# A nanobody on the helical face of a Streptomyces HAD hydrolase

The surface this nanobody covered was made of two helical stretches and their adjoining loops on a putative HAD-superfamily hydrolase from Streptomyces. It offered a mix of nonpolar side chains, charged groups and exposed backbone. None of the structures or binding outcomes here were measured; all came from a model that predicts structures.

Target sequence: MELPEDCAGVLLDLDDTLIDFSEASPAALAHVLGPDADFAEWMELTEELYPRFTAGAIGYRELERRRLAALLTRMGRPVPDVPELDAVEAHRRREVESRLRLYPDVLPFLARVRASGRRIGVLSNSDGPQQRRRTEQLGLAPWLDAMTVSGDTGIAKPRREAFALACRRLGVPAARTVHIGDSLEADALGAHGAGLGAVWLHRPHRGPTPPPPARGVAVATTLDALV

Starting nanobody: QVQLQESGGGLVQAGGSLRLSCAASGRTSSILIMGWFRQAPGKEREFVAAIQWKGVITNYADSVKGRFTISRDNAKNTVYLQMNSLKPEDTAVYYCAAFARDGDGPIKDYWGQGTQVTVSS

Backbone model:
């Protein structure tokens, strides 16, 4: 499956789309809290709390505090004060960042998109300073024409306004932009509903390839076939 | 505003080595990334290797990892591609590319004219 001929730009999700967290996240958690820290519980807490962050009900640091405090409580460990919670999360973030890698298809894909004359942007539901640091560290930043992060704008996927702002920053109309991301709701359905082309990127380690969720939404397992 | 000149191509036997060079001139301070692409007859242009212009991050296509090394010489505004253990499948025209941003606009692509590499069996 290839990008449409009239596609003039791509908007890319970061986490679990370009950046592989599958080894880094569990390893960093175990490093900071010990081998008894249950990564599945960590992910459950993340899924519970993250929508409140993307909706603007809590800030990113508050998400981090609540998630860590809840996991420590489940482990039967005392919950320290806010400065110590923040210090532990900062340590965990450093351990994550030291272990992050791009998926191996990413740089060849970016190079092919660039060579085709298309613009490359990022649209991410996350903390702005964090994603800027990560894109610089991983060598993504010099490939990007634009970068839009919900923590900077206050506007998160799947809201139509998030896609509209990202397209304006990229300099490409929504009808000629394709969004590629791993989230069914935030990325694939959000982009489709906002008038963009949509590719739901379902990486092979996540299980069997799902059927397309709607007419006009493609499913891919790698970036290799898209350009 | 950025001009690229490749050199170093040629004919080599399988298992051999070549070093490609690409000299950049013009507004070189605007360059973000330099890299190499290649195109075999009847095939689409494919990514080979890239290097940050003002950093140390390098990246390679899987097909060349362990055999090819990209490097640069800041004093000469030149990027190199050391190609070892060459295979007939590496036969292609090799293009140097620079991706640059001048000011607040979009990234612009600059391409050299290409240099032929032919690997005989």
């Amino acid at each position: 499956m290839e990008l449409p001929e009239d596609c003039a730009g791509v908007l890319l999700d970061l986490d679990d789309t370009l950046i592989d967290f599958s080894e880094a996240s569990p390893a960093a958690l175990a490093h900071v809290l010990g081998p008894d820290a249950d990564f599945a519980e960590w992910m459950e807490l993340t899924e519970e709390l993250y929508p409140r962050f993307t909706a603007g009900a809590i800030g990113y640091r508050e998400l981090e505090r609540r998630r860590l405090a809840a996991l420590l409580t489940r482990m039967g460990r005392p919950v320290p004060d806010v400065p110590e919670l923040d210090a532990v999360e900062a340590h965990r973030r450093r351990e994550v960042e030291s272990r992050l890698r791009l998926y191996p298809d990413v740089l060849p894909f970016l190079a092919r998109v660039r060579a085709s004359g298309r613009r490359i942007g990022v649209l991410s539901n996350s903390d702005g300073p964090q994603q800027r640091r990560r894109t610089e560290q991983l060598g993504l930043a010099p490939w990007l024409d634009a970068m839009t992060v919900s923590g900077d704008t206050g506007i998160a996927k799947p809201r139509r306004e998030a896609f509209a702002l990202a397209c304006r920053r990229l300099g490409v109309p929504a009808a000629r932009t394709v969004h590629i991301g791993d989230s069914l709701e935030a990325d694939a359905l959000g982009a489709h509903g906002a008038g963009l082309g949509a590719v739901w990127l379902h990486r092979p380690h996540r299980g069997p390839t799902p059927p397309p969720p709607a007419r006009g939404v493609a499913v891919a397992t790698t970036l290799d076939a898209l350009v | 505003q950025v001009q690229l000149q490749e050199s170093g191509g040629g004919l080599v036997q399988a298992g051999g080595s070549l070093r490609l060079s690409c000299a950049a001139s013009g507004r070189t301070s605007s360059i973000l990334i330099m890299g190499w692409f290649r195109q075999a007859p009847g095939k689409e242009r494919e990514f080979v290797a890239a290097i940050q212009w003002k950093g140390v991050i390098t990246n390679y296509a899987d097909s060349v990892k362990g055999r090819f090394t990209i490097s640069r010489d800041n004093a000469k505004n030149t990027v190199y591609l050391q190609m070892n253990s060459l295979k007939p499948e590496d036969t292609a025209v090799y293009y140097c590319a620079a991706f640059a941003r001048d000011g607040d606009g979009p990234i612009k692509d600059y391409w050299g004219q290409g240099t032929q590499v032919t690997v005989s069996s």

Numbering runs sequentially along each chain and follows no antibody scheme. Every change was made in the nanobody, and each trial was built on the running best and compared with it.

## Contacts from the three CDRs

Trial 1 made the change I57S in CDR2, where the isoleucine lay against target G139. Predicted binding was much weaker, and the model could not place the nanobody with confidence. Glycine leaves its backbone exposed for a neighbour to cover, and serine was probably too short and polar for that job. I57 stayed.

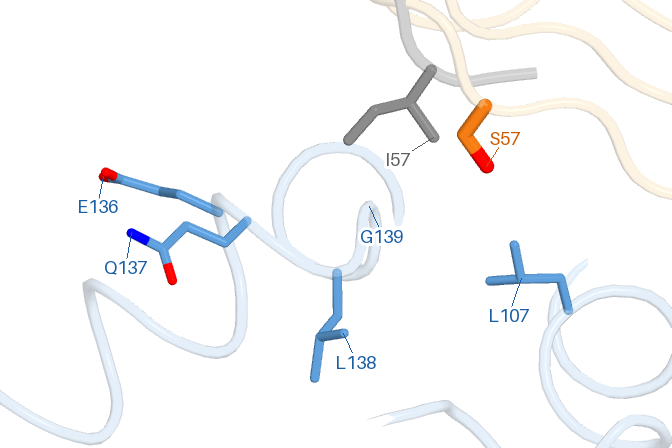
I57S beside target L107, L138 and G139, with the old side chain in gray, the new one in orange and target residues in blue. Throughout, dashed lines are the polar contacts of just the one model drawn; the text counts only contacts that most of the models share.

In trial 2, F99D replaced a CDR3 ring that rested on target R114 and W143. This variant came out far behind in the prediction, with no reliable binding position, and was dropped. Aspartate might seem a good partner for arginine, but it likely put a poorly solvated charge where the tryptophan needed nonpolar cover.

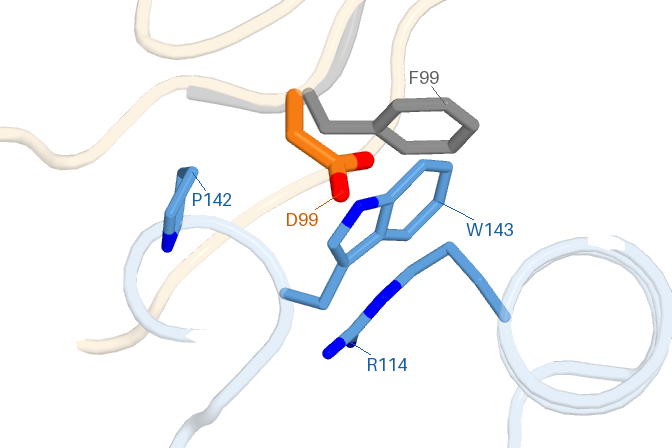
F99D, laid onto the earlier design's pose, with target R114, P142 and W143.

Trial 3 paired L32F in CDR1 with D109N in CDR3. The leucine had touched target P142, while the aspartate had formed a salt bridge with target R114. The modelled interaction got much weaker, and neither change was kept. No dependable complex emerged. Crowding by the ring or loss of the charge could have been responsible, and the trial could not separate them.

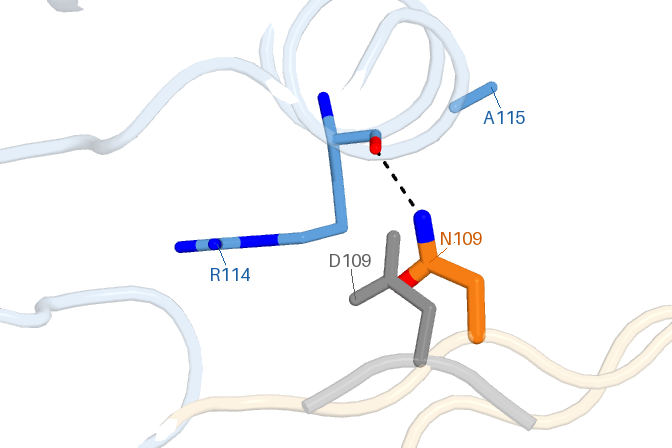
D109N near target R114 and A115.

Trial 4 combined L32N, at the same contact with target P142, and N59S in CDR2, where the asparagine met target L107. The pair was predicted to bind better and became the running best. Both new residues kept their partners, and nanobody R101 gained contact with target D145. Less bulk may have let the loops settle, though neither change could be credited alone.

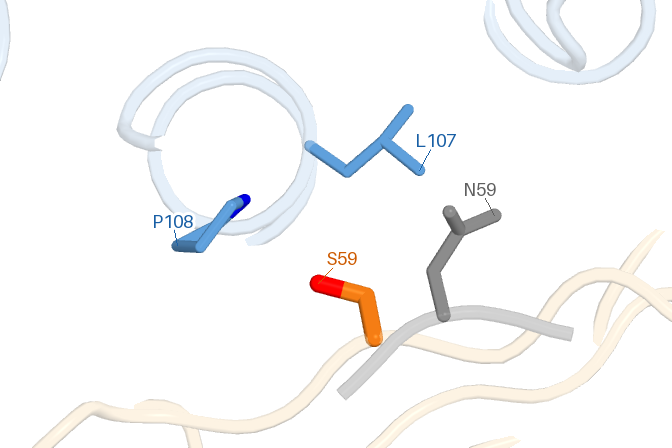
N59S beside target L107 and P108.

## Around target W143 and R114

Trial 5 tried F99L at the ring spanning target R114 and W143. The modelled interaction got stronger, so L99 was carried forward. Leucine kept only the W143 contact. Nanobody Q52 also left target P142, and nanobody R101 lost its hydrogen bond and packing with target D145. Those losses did not explain the gain, but a smaller side chain that was still nonpolar may simply have fitted better.

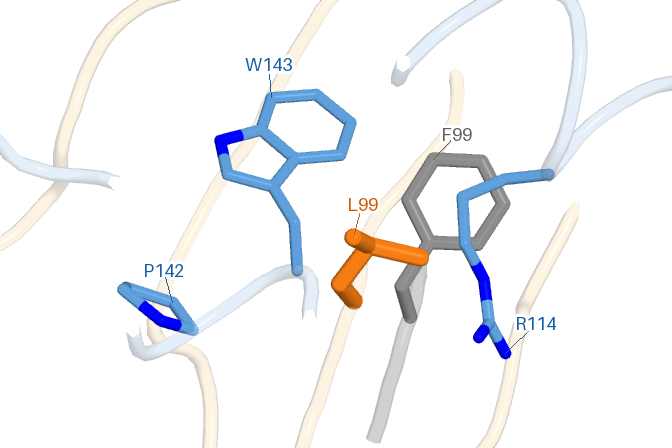
F99L among target R114, P142 and W143.

Next, trial 6 joined I33V in CDR1 with L99R. The isoleucine had covered target P142 and W143, and the leucine had also touched W143. The variant was expected to be a far weaker binder and was discarded, its placement on the target uncertain. Arginine could have brought an unwelcome positive charge near target R114, while valine could have left a gap. Either or both might have mattered.

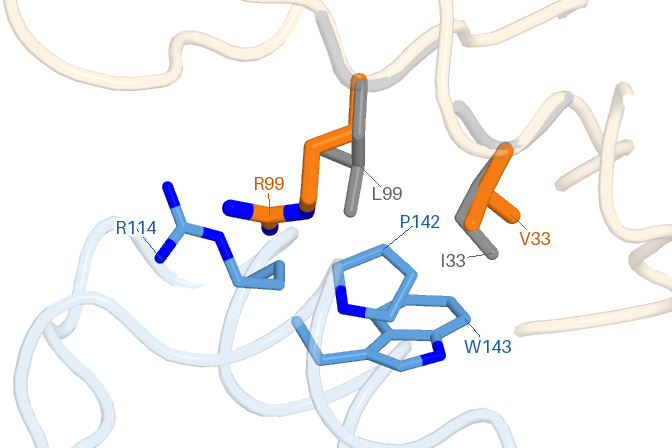
L99R and I33V, laid onto the earlier design's pose, with target R114, P142 and W143.

D109T, in trial 7, replaced the aspartate that formed the salt bridge with target R114. Predicted binding was about the same, and the running best kept D109. Threonine only grazed R114, while the backbone of nanobody I107 gained a hydrogen bond to target D145. The salt bridge thus looked dispensable, perhaps because the new bond compensated. That cast some suspicion on L32F in trial 3, although both the substitution at 109 and the background differed.

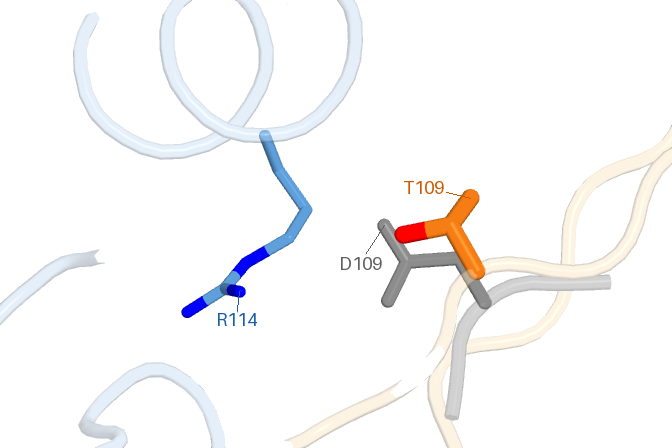
D109T opposite target R114.

## The CDR loops and target L144

Trial 8 brought together S29F in CDR1 and R101K in CDR3. The serine had no consistent target contact, whereas the arginine hydrogen-bonded to the backbone of target L144. Predicted binding was far weaker, the model found no convincing arrangement, and both changes were dropped. Lysine keeps the charge but lacks arginine's reach and flat array of donors, which may have mattered. The added phenylalanine could also have disturbed CDR1.

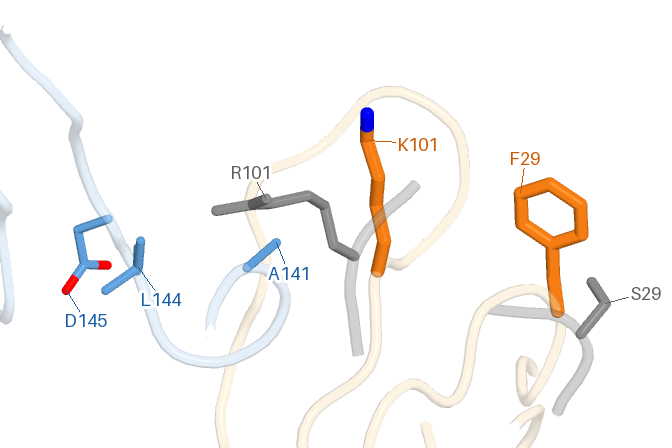
R101K and S29F, laid onto the earlier design's pose, with target A141, L144 and D145.

Trial 9 made I107T in CDR3, at a side chain nestled among target R114, W143, L144 and D145. It came out behind in the prediction and was not kept. Threonine still touched R114, bonded to it through its own backbone, and formed a hydrogen bond to the backbone of L144. Packing with W143, L144 and D145 disappeared, however, and the new polar bonds apparently did not repay that loss.

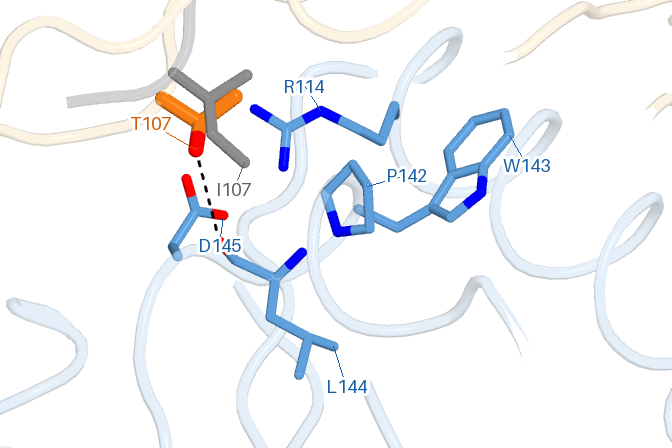
I107T surrounded by target R114, P142, W143, L144 and D145.

## CDR2 and the neighbouring contacts

In trial 10, A50R replaced a CDR2 methyl group that sat against target W143. The design was predicted to bind much worse and had no trustworthy docking position, so alanine remained. A long, charged side chain probably could not fit into so close a contact.

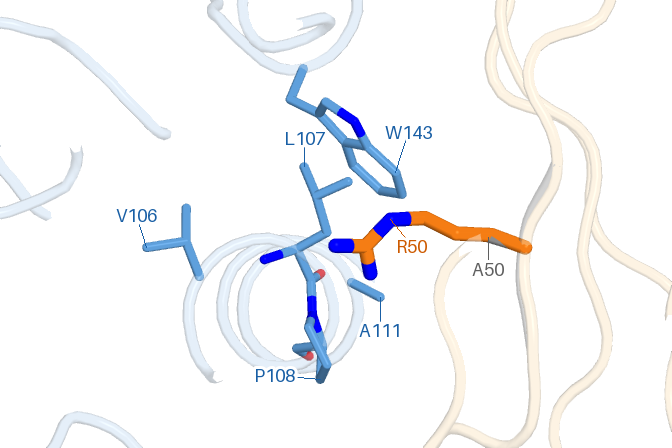
A50R, laid onto the earlier design's pose, with target L107, P108, A111 and W143.

Trial 11 tested R101G alone, removing the CDR3 side chain that bonded to the backbone of target L144. The modelled interaction became far weaker, with no settled complex, and R101 stayed. Glycine cannot supply that bond and may also have loosened the loop. Together with trial 8, this suggested a need for arginine itself, although lysine was never tested alone.

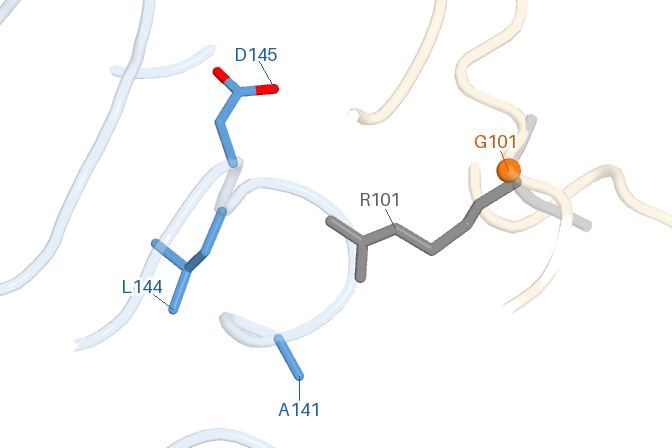
R101G near target A141, L144 and D145.

Trial 12 returned to the alanine against target W143 with A50T. This design was expected to be a stronger binder and took over as the running best. Threonine only brushed target A111 and W143. Elsewhere, nanobody framework residue R45 gained a hydrogen bond to the backbone of target A115, and nanobody Q52 met target G139 and bonded to its backbone. The modest extra bulk may have adjusted how the nanobody sat.

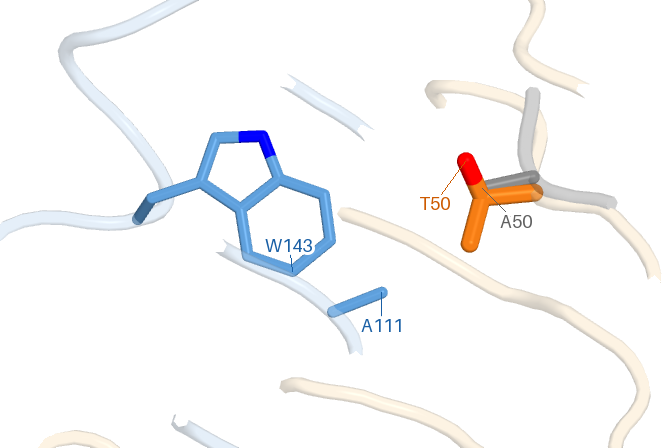
A50T beside target A111 and W143.

For trial 13, N32G removed the CDR1 side chain touching target P142. The prediction put it roughly level with the running best, which retained N32. Glycine made only faint contact with P142, and nanobody I57 picked up target L138. The R45 and Q52 contacts gained in trial 12 vanished, so they were probably not essential, and position 32 seemed to need little side chain.

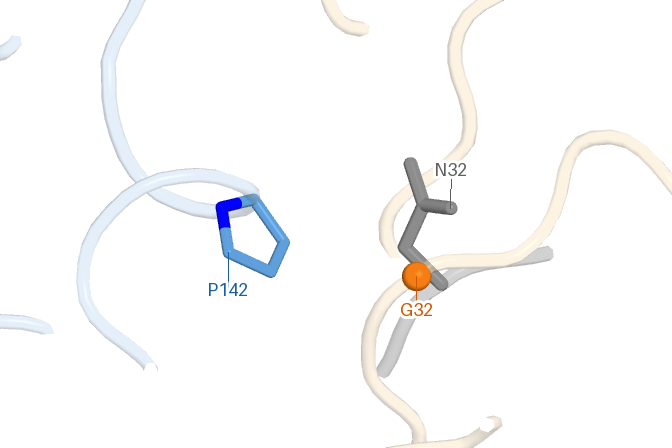
N32G next to target P142.

Trial 14 made T50V, exchanging a hydroxyl for a methyl on the residue that lightly met target A111 and W143. Predicted binding was essentially unchanged, and T50 stayed. Valine sat more firmly against W143. Since the two residues have similar shapes, a small branched side chain likely mattered more than the hydroxyl.

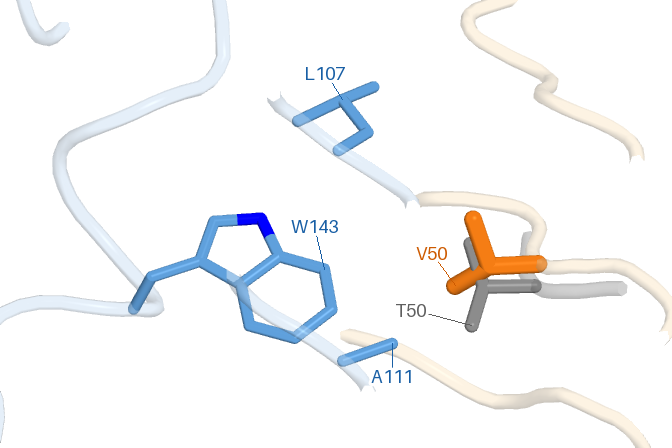
T50V with target L107, A111 and W143.

## The interface as a whole

The overall best was the design from trial 12, carrying L32N, A50T, N59S and F99L. It was predicted to bind far better than the starting nanobody, and its interface was modelled with confidence.

Final nanobody: QVQLQESGGGLVQAGGSLRLSCAASGRTSSINIMGWFRQAPGKEREFVATIQWKGVITSYADSVKGRFTISRDNAKNTVYLQMNSLKPEDTAVYYCAALARDGDGPIKDYWGQGTQVTVSS

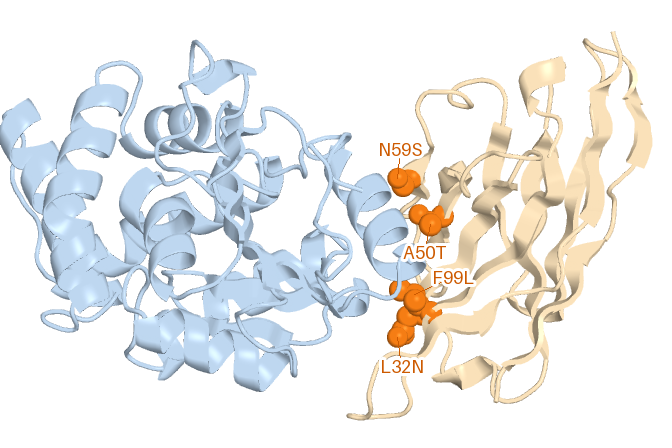
The whole final complex, with the target in pale blue, the nanobody in pale orange and side chains that differ from the start as orange spheres.

The predictions favored well-sized, mostly nonpolar cover around target W143: leucine at nanobody position 99, isoleucine at 107, and threonine or valine at 50. They also favored keeping nanobody I57 near target G139 and nanobody R101 for its bond to the backbone of target L144. Nanobody I33 covered target P142 and W143 but was never changed alone, while framework residues F37, F47 and W111 lay along the target helix from P108 to A115 and went untested.

There was more freedom at nanobody position 32, where asparagine and glycine fared alike, and at 109, where threonine could replace the salt-bridging aspartate. Serine at 59 was favored only as part of a pair. The changes to avoid, according to the predictions, were charged side chains beside target W143, smaller polar replacements for nanobody I57 or I107, and removal of the R101 side chain.